# Workshop handout: substitutions in a minibinder against a bacterial reductase

Phe47 sits in the middle of a target strand, residues 44 to 50, that runs beside a helix lined with small and greasy residues: Ala24, Ile27, Ala28, Val31, Ala32 and Ala35. Together they form most of the site studied here. The target is a short-chain dehydrogenase/reductase from Novosphingobium. The binder is a 65-residue minibinder, which lays its first helix on the target helix and its third strand along the target strand.

Every structure and every outcome below is a model's prediction, and none has been tested at the bench.

Target sequence: MTSSIPATTPAEHERVQRLQSMSADKIAPLVAYLASDLSKDVTNQIFAVRKNEIALFCKPRPIRSMTKVEGWTPEAIAHELVPSFRSSFARADEVSAHVFPYDAI

Starting binder sequence: SFYDDIVSRIEEMFNDPDLKLIRIDFPKGKAAWLYLHEDEKGKYAVIISVDEAENAEPPFIYELQ

Predicted structure:
Amino acid sequence: MTSSIPATTPAEHERVQRLQSMSADKIAPLVAYLASDLSKDVTNQIFAVRKNEIALFCKPRPIRSMTKVEGWTPEAIAHELVPSFRSSFARADEVSAHVFPYDAI
Amino acid sequence: SFYDDIVSRIEEMFNDPDLKLIRIDFPKGKAAWLYLHEDEKGKYAVIISVDEAENAEPPFIYELQ
Repeated sequence: MTSSIPATTPAEHERVQRLQSMSADKIAPLVAYLASDLSKDVTNQIFAVRKNEIALFCKPRPIRSMTKVEGWTPEAIAHELVPSFRSSFARADEVSAHVFPYDAI
Repeated sequence: SFYDDIVSRIEEMFNDPDLKLIRIDFPKGKAAWLYLHEDEKGKYAVIISVDEAENAEPPFIYELQ
């Protein structure tokens, strides 16, 4: 729809391109909502916006922990902590798929 | 307008590759942290609402990547 808007100046051209892609005006509505009284019961949430999609993240929380009473050393981390945590590490090839494994609509 | 001010703040992030994280303060002590990120699927923004700006520290967003 925005591609039908003619651009006649450099500033107008830039605005049309922002409307046709990921731009500030795709993000601003959520920020304005959060600034308003309509959102007084919406606190400490993590959202993502891409194009016309708004997503909600789960909050980060520990999924594993290990305590060493005498304190940790790099060697103890390598020999004790990492072998225990490794099955829960995110795989390196999953980095791009973790945030959005699907295209925005 | 306040909305136009929000848009202008966000546009500063798009125009400055070193400005990846900003905080926008709202009335009544609220705020939002705004992080702009890009991956192979495109650009996206992460917005973290906070209910007391004085307690708001920069989020650990970069540690989630």

Each step changes one or two binder residues in the running best, the strongest design so far. Try to guess each answer before reading the solution.

Step 1. Problem: Lys30 lies in the binder's second strand. Does Lys30Ile damage the interface between this binder and the target?

Solution: Yes, predicted binding suffers badly, and the starting design remains the running best. The Lys30 side chain hydrogen-bonds to the backbone of target Leu34 and Ser39, and to the Ser39 side chain. With Ile30 the model finds no placement it trusts, so no new contacts can be read. A likely reason is that isoleucine's side chain cannot form hydrogen bonds.

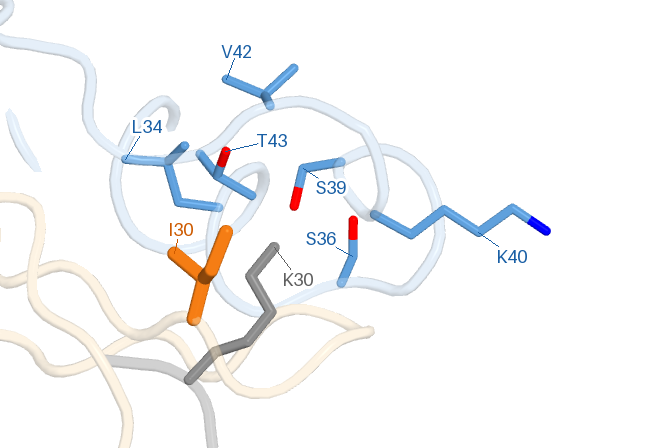
Lys30Ile laid onto the earlier design's pose, with the old side chain gray, the new one orange, and target residues including Leu34, Ser39 and Thr43 blue. Each close-up shows one of several predicted models, with close polar atoms joined by dashes; the text goes by what most predictions agree on, which may be fewer bonds.

Step 2. Problem: Ile6 is on the binder's first helix. How does the Ile6Tyr variant stack up against the running best on binding?

Solution: Ahead of it, by prediction, so Tyr6 is carried forward. Ile6 packs against target Ala28, Val31 and Ala32; Tyr6 keeps the last two and exchanges Ala28 for Ala35. Elsewhere, binder Asp39 now meets Ser96, and binder Phe60 meets Ile46 and Phe57. Binder Phe2 loses Ala35, and the salt bridge from binder Lys41 to Asp103 disappears. The broad aromatic ring probably suits a surface of such small side chains.

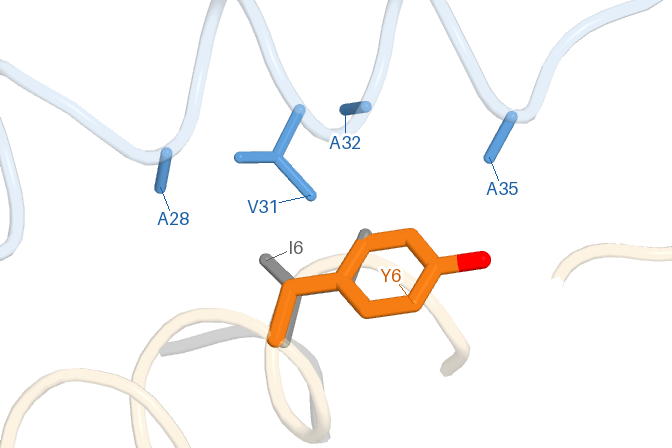
Ile6Tyr, shown with target residues Ala28, Val31, Ala32 and Ala35.

Step 3. Problem: Ala45 and Glu52 both belong to the binder's third strand. What is your verdict on Ala45Ile with Glu52Asp: a help, a hindrance, or neither for binding the target?

Solution: A hindrance, the model expects, and the running best is unchanged. Ile45 keeps what Ala45 has, packing on target Ile27 and backbone hydrogen bonds with Val49. Residue 52 has no lasting target contact in either form. The losses are elsewhere: binder Ile47 leaves Val49, and binder Phe60 leaves Ile46 and Phe57. The contacts do not show which substitution is responsible.

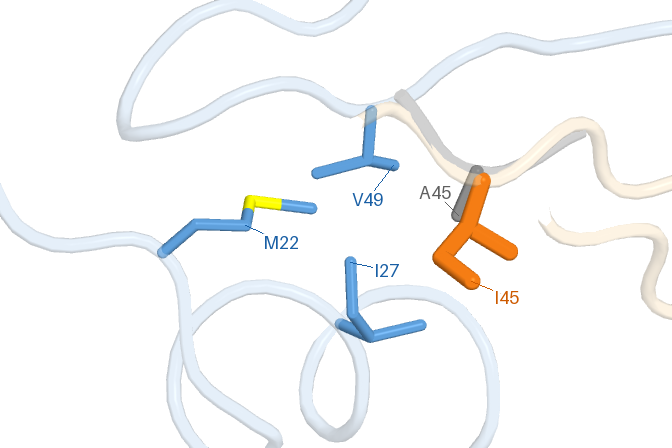
Ala45Ile, shown with target residues Met22, Ile27 and Val49.

Step 4. Problem: Ile10 is on the first helix, one turn on from residue 6. Does Ile10Asp damage the interface?

Solution: Yes, predicted binding drops sharply, and the substitution is not kept. Ile10 packs against target Ala24, Ile27 and Ala28. With Asp10, the model cannot settle on a reliable pose. The probable reason is charge: aspartate is poorly suited to a greasy patch that offers it no partner.

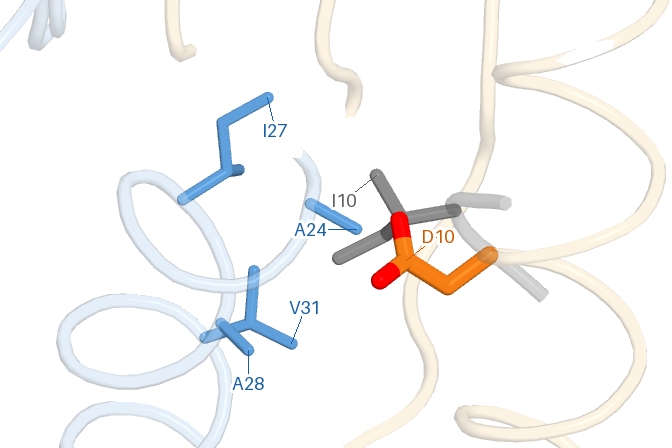
Ile10Asp laid onto the earlier design's pose, with target residues Ala24, Ile27, Ala28 and Val31.

Step 5. Problem: Glu52 is in the third strand and Glu63 in a loop near the binder's end. How does Glu52Asp with Glu63Ser stack up against the running best?

Solution: Behind it, by prediction, so neither is adopted. Residue 52 again has no lasting target contact before or after. Glu63 only grazes target Pro60, and Ser63 loses even that. Binder Phe60 also gives up Ile46 and Phe57, as it does in step 3. Both steps include Glu52Asp, but neither tests it alone, so its part remains uncertain.

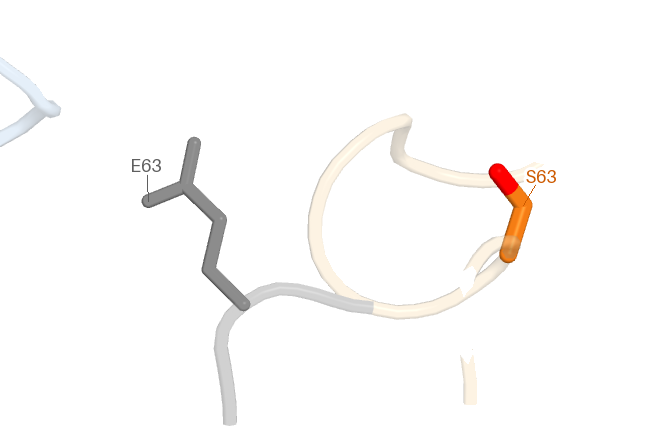
Glu63Ser, with the old binder laid onto the new pose and no target residue close enough to be drawn.

Step 6. Problem: Tyr3 is near the start of the first helix, and Phe60 is in a late loop. Are Tyr3Phe and Phe60Asn together a help, a hindrance, or neither?

Solution: A hindrance, according to the model, and the running best stands. Tyr3 packs on target Ala28 and Ala32, whereas Phe3 packs on Ala28 and Pro29. Phe60 packs on Ile46, Phe57 and Pro60, whereas Asn60 has no lasting contact. Binder Asp39 also loses Ser96. Asparagine is small and polar, which may explain the contacts lost at position 60, but the pair cannot be separated.

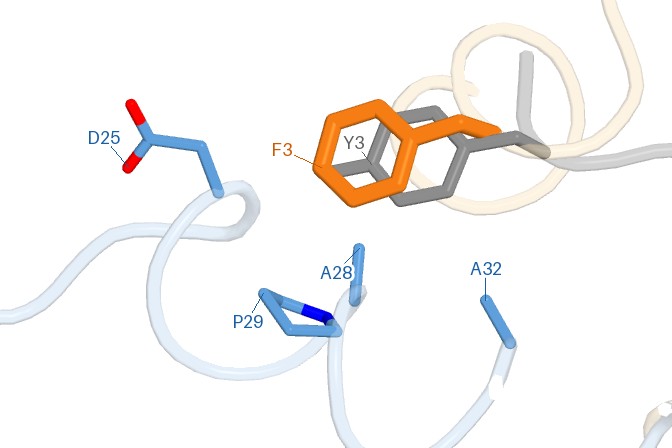
Tyr3Phe, shown with target residues Asp25, Ala28, Pro29 and Ala32.

Step 7. Problem: His37 is in the second strand and Ala45 in the third. Does His37Tyr with Ala45Ile damage the interface?

Solution: No, the pair is predicted to benefit binding, and both substitutions join the running best. Residue 37 grazes target Ser96 in either form. The whole pose shifts: Ile45 gives up Ile27 and the Val49 backbone bonds and packs on Arg50 and Phe100 instead. Binder Val46 takes over both Ile27 and the Val49 bonds, while Ile47 gains Ala48. Phe14 loses Ile27, Asp39 loses Ser96 and Tyr44 loses Arg50. Ala45Ile fares poorly in step 3 in other company, so it earns no credit alone here.

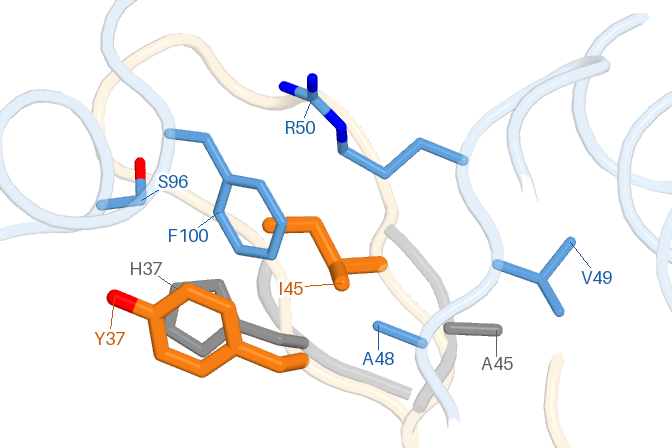
Ala45Ile and His37Tyr, with the old binder laid onto the new pose and target residues including Val49, Arg50, Ser96 and Phe100.

Step 8. Problem: Lys20 and Glu40 are both in binder loops. How does Lys20Arg with Glu40Val stack up against the running best?

Solution: Roughly level, by prediction, and the running best stays as it is. Lys20 brushes target Met1, and Arg20 does not. Glu40 packs on Val95, and its side chain hydrogen-bonds to the backbone of Ser96 and Ala97 and to the Ser96 side chain. Val40 loses all of this. The contacts do not explain why so visible a loss costs so little.

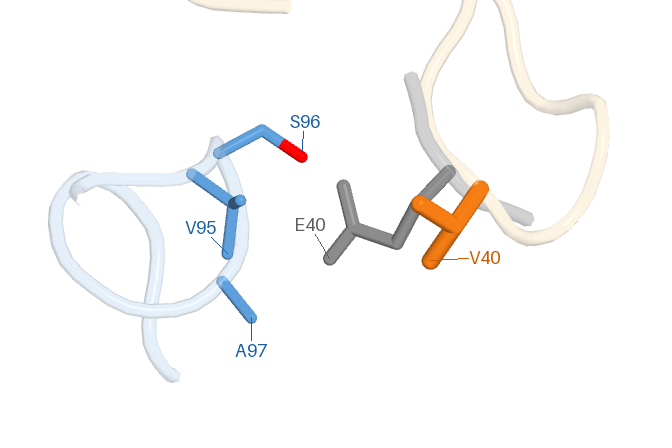
Glu40Val, shown with target residues Val95, Ser96 and Ala97.

Step 9. Problem: Lys43 and Glu52 are at opposite ends of the third strand. What is your verdict on Lys43Asn with Glu52Asn: a help, a hindrance, or neither?

Solution: A help, the model predicts, and both are carried forward. Lys43 sits close to target Lys51, which has the same charge; Asn43 touches it lightly without that clash. Glu52 packs on Thr43, while Asn52 only brushes it. Binder Phe14 regains Ile27, and Leu64 gains Ser96. Relief of the repulsion at Lys51 is a plausible cause, though the two substitutions are not tested apart.

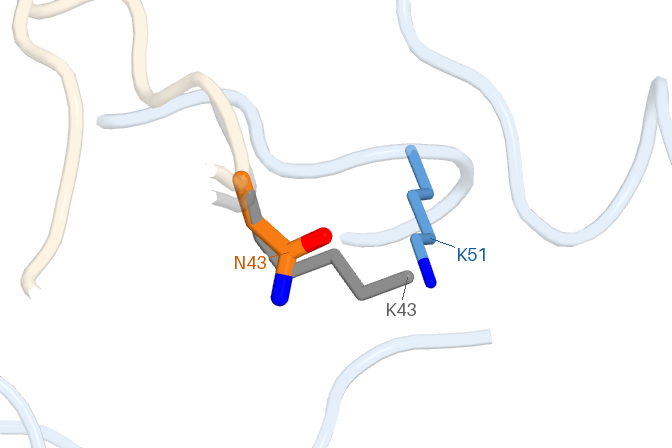
Lys43Asn, shown with target residue Lys51.

Step 10. Problem: Ile48 is in the middle of the third strand. Does Ile48Pro damage the interface?

Solution: Yes, a large loss of binding is predicted, and Ile48 stays. Ile48 packs on target Leu30 and shares a backbone hydrogen bond with Phe47. Pro48 has neither, only light touches on Gln45 and Ile46. Binder Lys30 also loses Thr43, Ile45 loses Phe100, and Asp51 loses its bond to the Asn44 backbone, against one gain, Phe60 on target Pro60. Proline generally fits badly in a paired strand, which probably accounts for the damage.

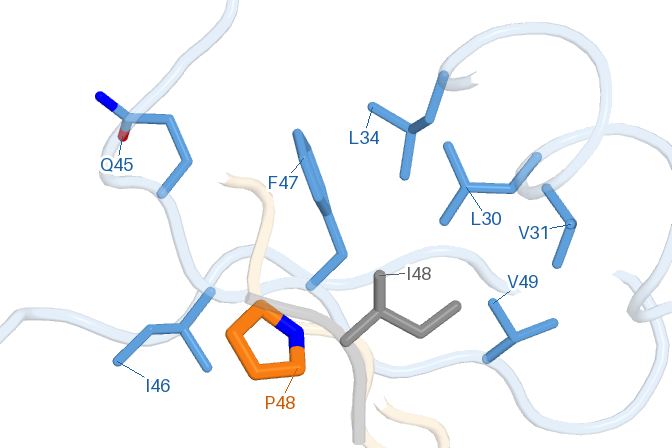
Ile48Pro, shown with target residues including Leu30, Gln45, Ile46 and Phe47.

Step 11. Problem: Lys41 and Leu64 are in separate binder loops. How does Lys41Arg with Leu64Ile stack up against the running best?

Solution: Roughly level, by prediction, so nothing changes. Arg41 keeps the salt bridge to target Asp103, as expected when the charge is preserved. Leu64 packs on Val95 and Ser96, and Ile64 has no lasting contact. That loss appears to matter little.

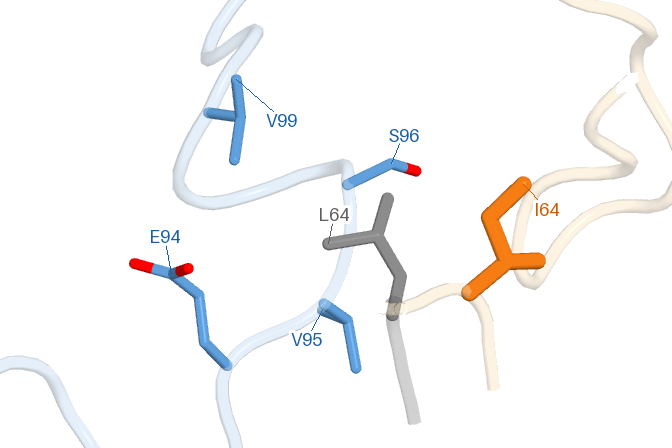
Leu64Ile, shown with target residues Glu94, Val95, Ser96 and Val99.

Step 12. Problem: Gln65 is the binder's last residue. Is Gln65Asn a help, a hindrance, or neither?

Solution: Neither, really, in the model's estimate, and Gln65 stays. Gln65 grazes target Glu94 and Val95; Asn65 grazes both, plus Ser96. The two side chains are chemically alike, and contacts this light probably carry little weight.

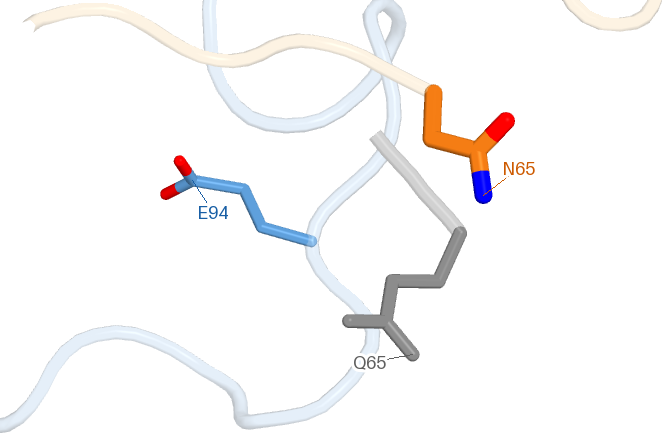
Gln65Asn, with the old binder laid onto the new pose and target residue Glu94.

Step 13. Problem: Lys28 is in a loop and Ile47 in the third strand. Does Lys28Arg with Ile47Arg damage the interface?

Solution: Yes, predicted binding suffers, and the running best is kept. Arg28 actually gains packing and a salt bridge with target Asp37, which Lys28 only brushes. Ile47 lightly touches Ile46, Phe47 and Ala48, while Arg47 packs on Ile46. Binder Tyr37 gains Ser96 and Glu40 gains His98, but Lys30 loses Thr43 and Asp51 loses Asn44. These mixed changes do not settle which substitution does the harm.

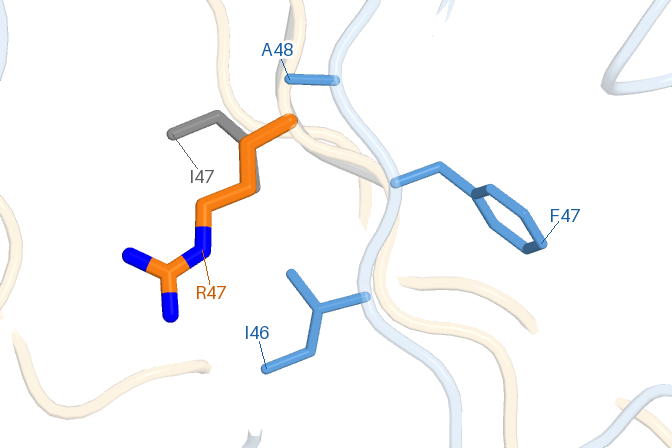
Ile47Arg, shown with target residues Ile46, Phe47 and Ala48.

Step 14. Problem: Phe26 is in the first strand and Ser49 in the third. How does Phe26Gln with Ser49Arg stack up against the running best?

Solution: Far behind it, by prediction, and neither is adopted. Phe26 packs on target Val31, Leu34 and Ala35; Gln26 loses Val31. Ser49 brushes Gln45 and Ile46, while Arg49 packs on Ile46. Binder Pro27 gains Ala35, but Lys30 loses Thr43 and Asp51 loses Asn44. Putting a polar side chain on greasy neighbors at position 26 may be part of the trouble, though Ser49Arg could share the blame.

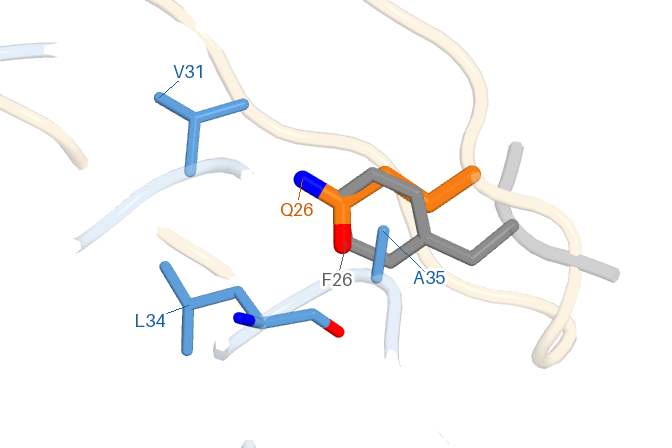
Phe26Gln, shown with target residues Val31, Leu34 and Ala35.

Step 15. Problem: Asn43 opens the third strand and Gln65 ends the chain. Are Asn43Asp and Gln65Asn together a help, a hindrance, or neither?

Solution: Neither, really, the model suggests, and the running best stands. Asp43 touches target Lys51 as lightly as Asn43 does, and residue 65 still grazes Glu94 and Val95. A negative charge near Lys51 might be expected to help, but no salt bridge appears.

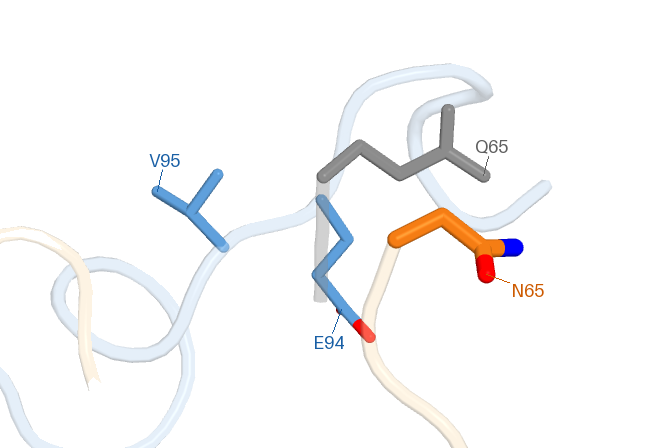
Gln65Asn, shown with target residues Glu94 and Val95.

Step 16. Problem: Phe26 and Ile48 both face the target helix. Does Phe26Trp with Ile48Met damage the interface?

Solution: Yes, binding is predicted to weaken, and both originals stay. Trp26 keeps target Val31, Leu34 and Ala35. Met48 keeps Leu30 and the Phe47 backbone bond, and adds Val31. Binder Lys28 gains Asp37, while Lys30 loses Thr43. The contacts barely hint at a reason; the bulkier Trp26 may simply fit less well.

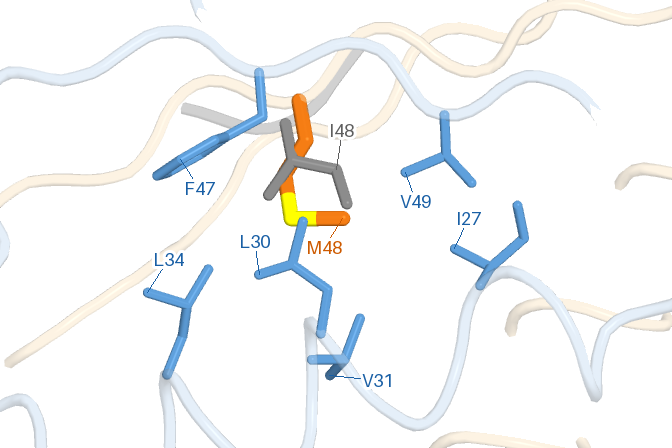
Ile48Met, shown with target residues including Leu30, Val31, Leu34 and Phe47.

The overall best is therefore the design from step 9, carrying Ile6Tyr, His37Tyr, Ala45Ile, Lys43Asn and Glu52Asn. It is predicted to bind far better than the starting design, with a confidently modelled interface.

Final binder sequence: SFYDDYVSRIEEMFNDPDLKLIRIDFPKGKAAWLYLYEDEKGNYIVIISVDNAENAEPPFIYELQ

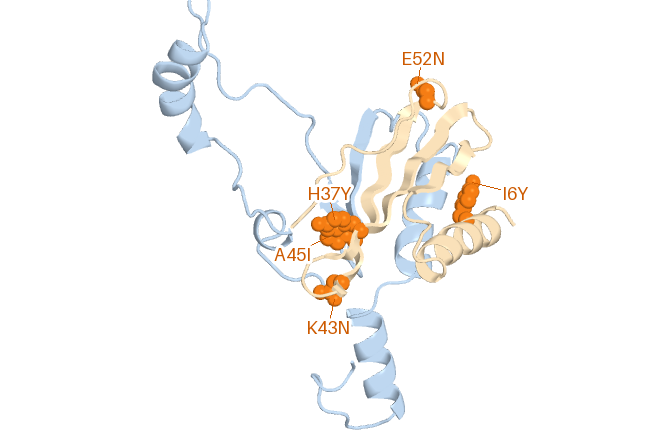
The whole final complex, target pale blue and binder pale orange, with the side chains that differ from the start as orange spheres.

What this target wants from a binder

The predictions favor a greasy face on the binder's first helix, set against the target helix from Ala24 to Ala35. Position 10 needs a hydrophobic side chain and does not tolerate aspartate, while position 6 does better with tyrosine than isoleucine. Phenylalanine is the safest choice at position 26, since glutamine and tryptophan both lose there, though each has a partner substitution. Position 30 calls for a side chain that can hydrogen-bond near Leu34 and Ser39, as lysine does.

Along the target strand, position 48 should keep its backbone pairing with Phe47, so proline is to be avoided. Isoleucine at 45 is favored alongside Tyr37, but not proven alone. Near Lys51, position 43 seems better without a positive charge, and asparagine and aspartate look equivalent. At the rim, positions 40, 41, 64 and 65 tolerate the changes tried, so effort is better spent on the helix face and the paired strand.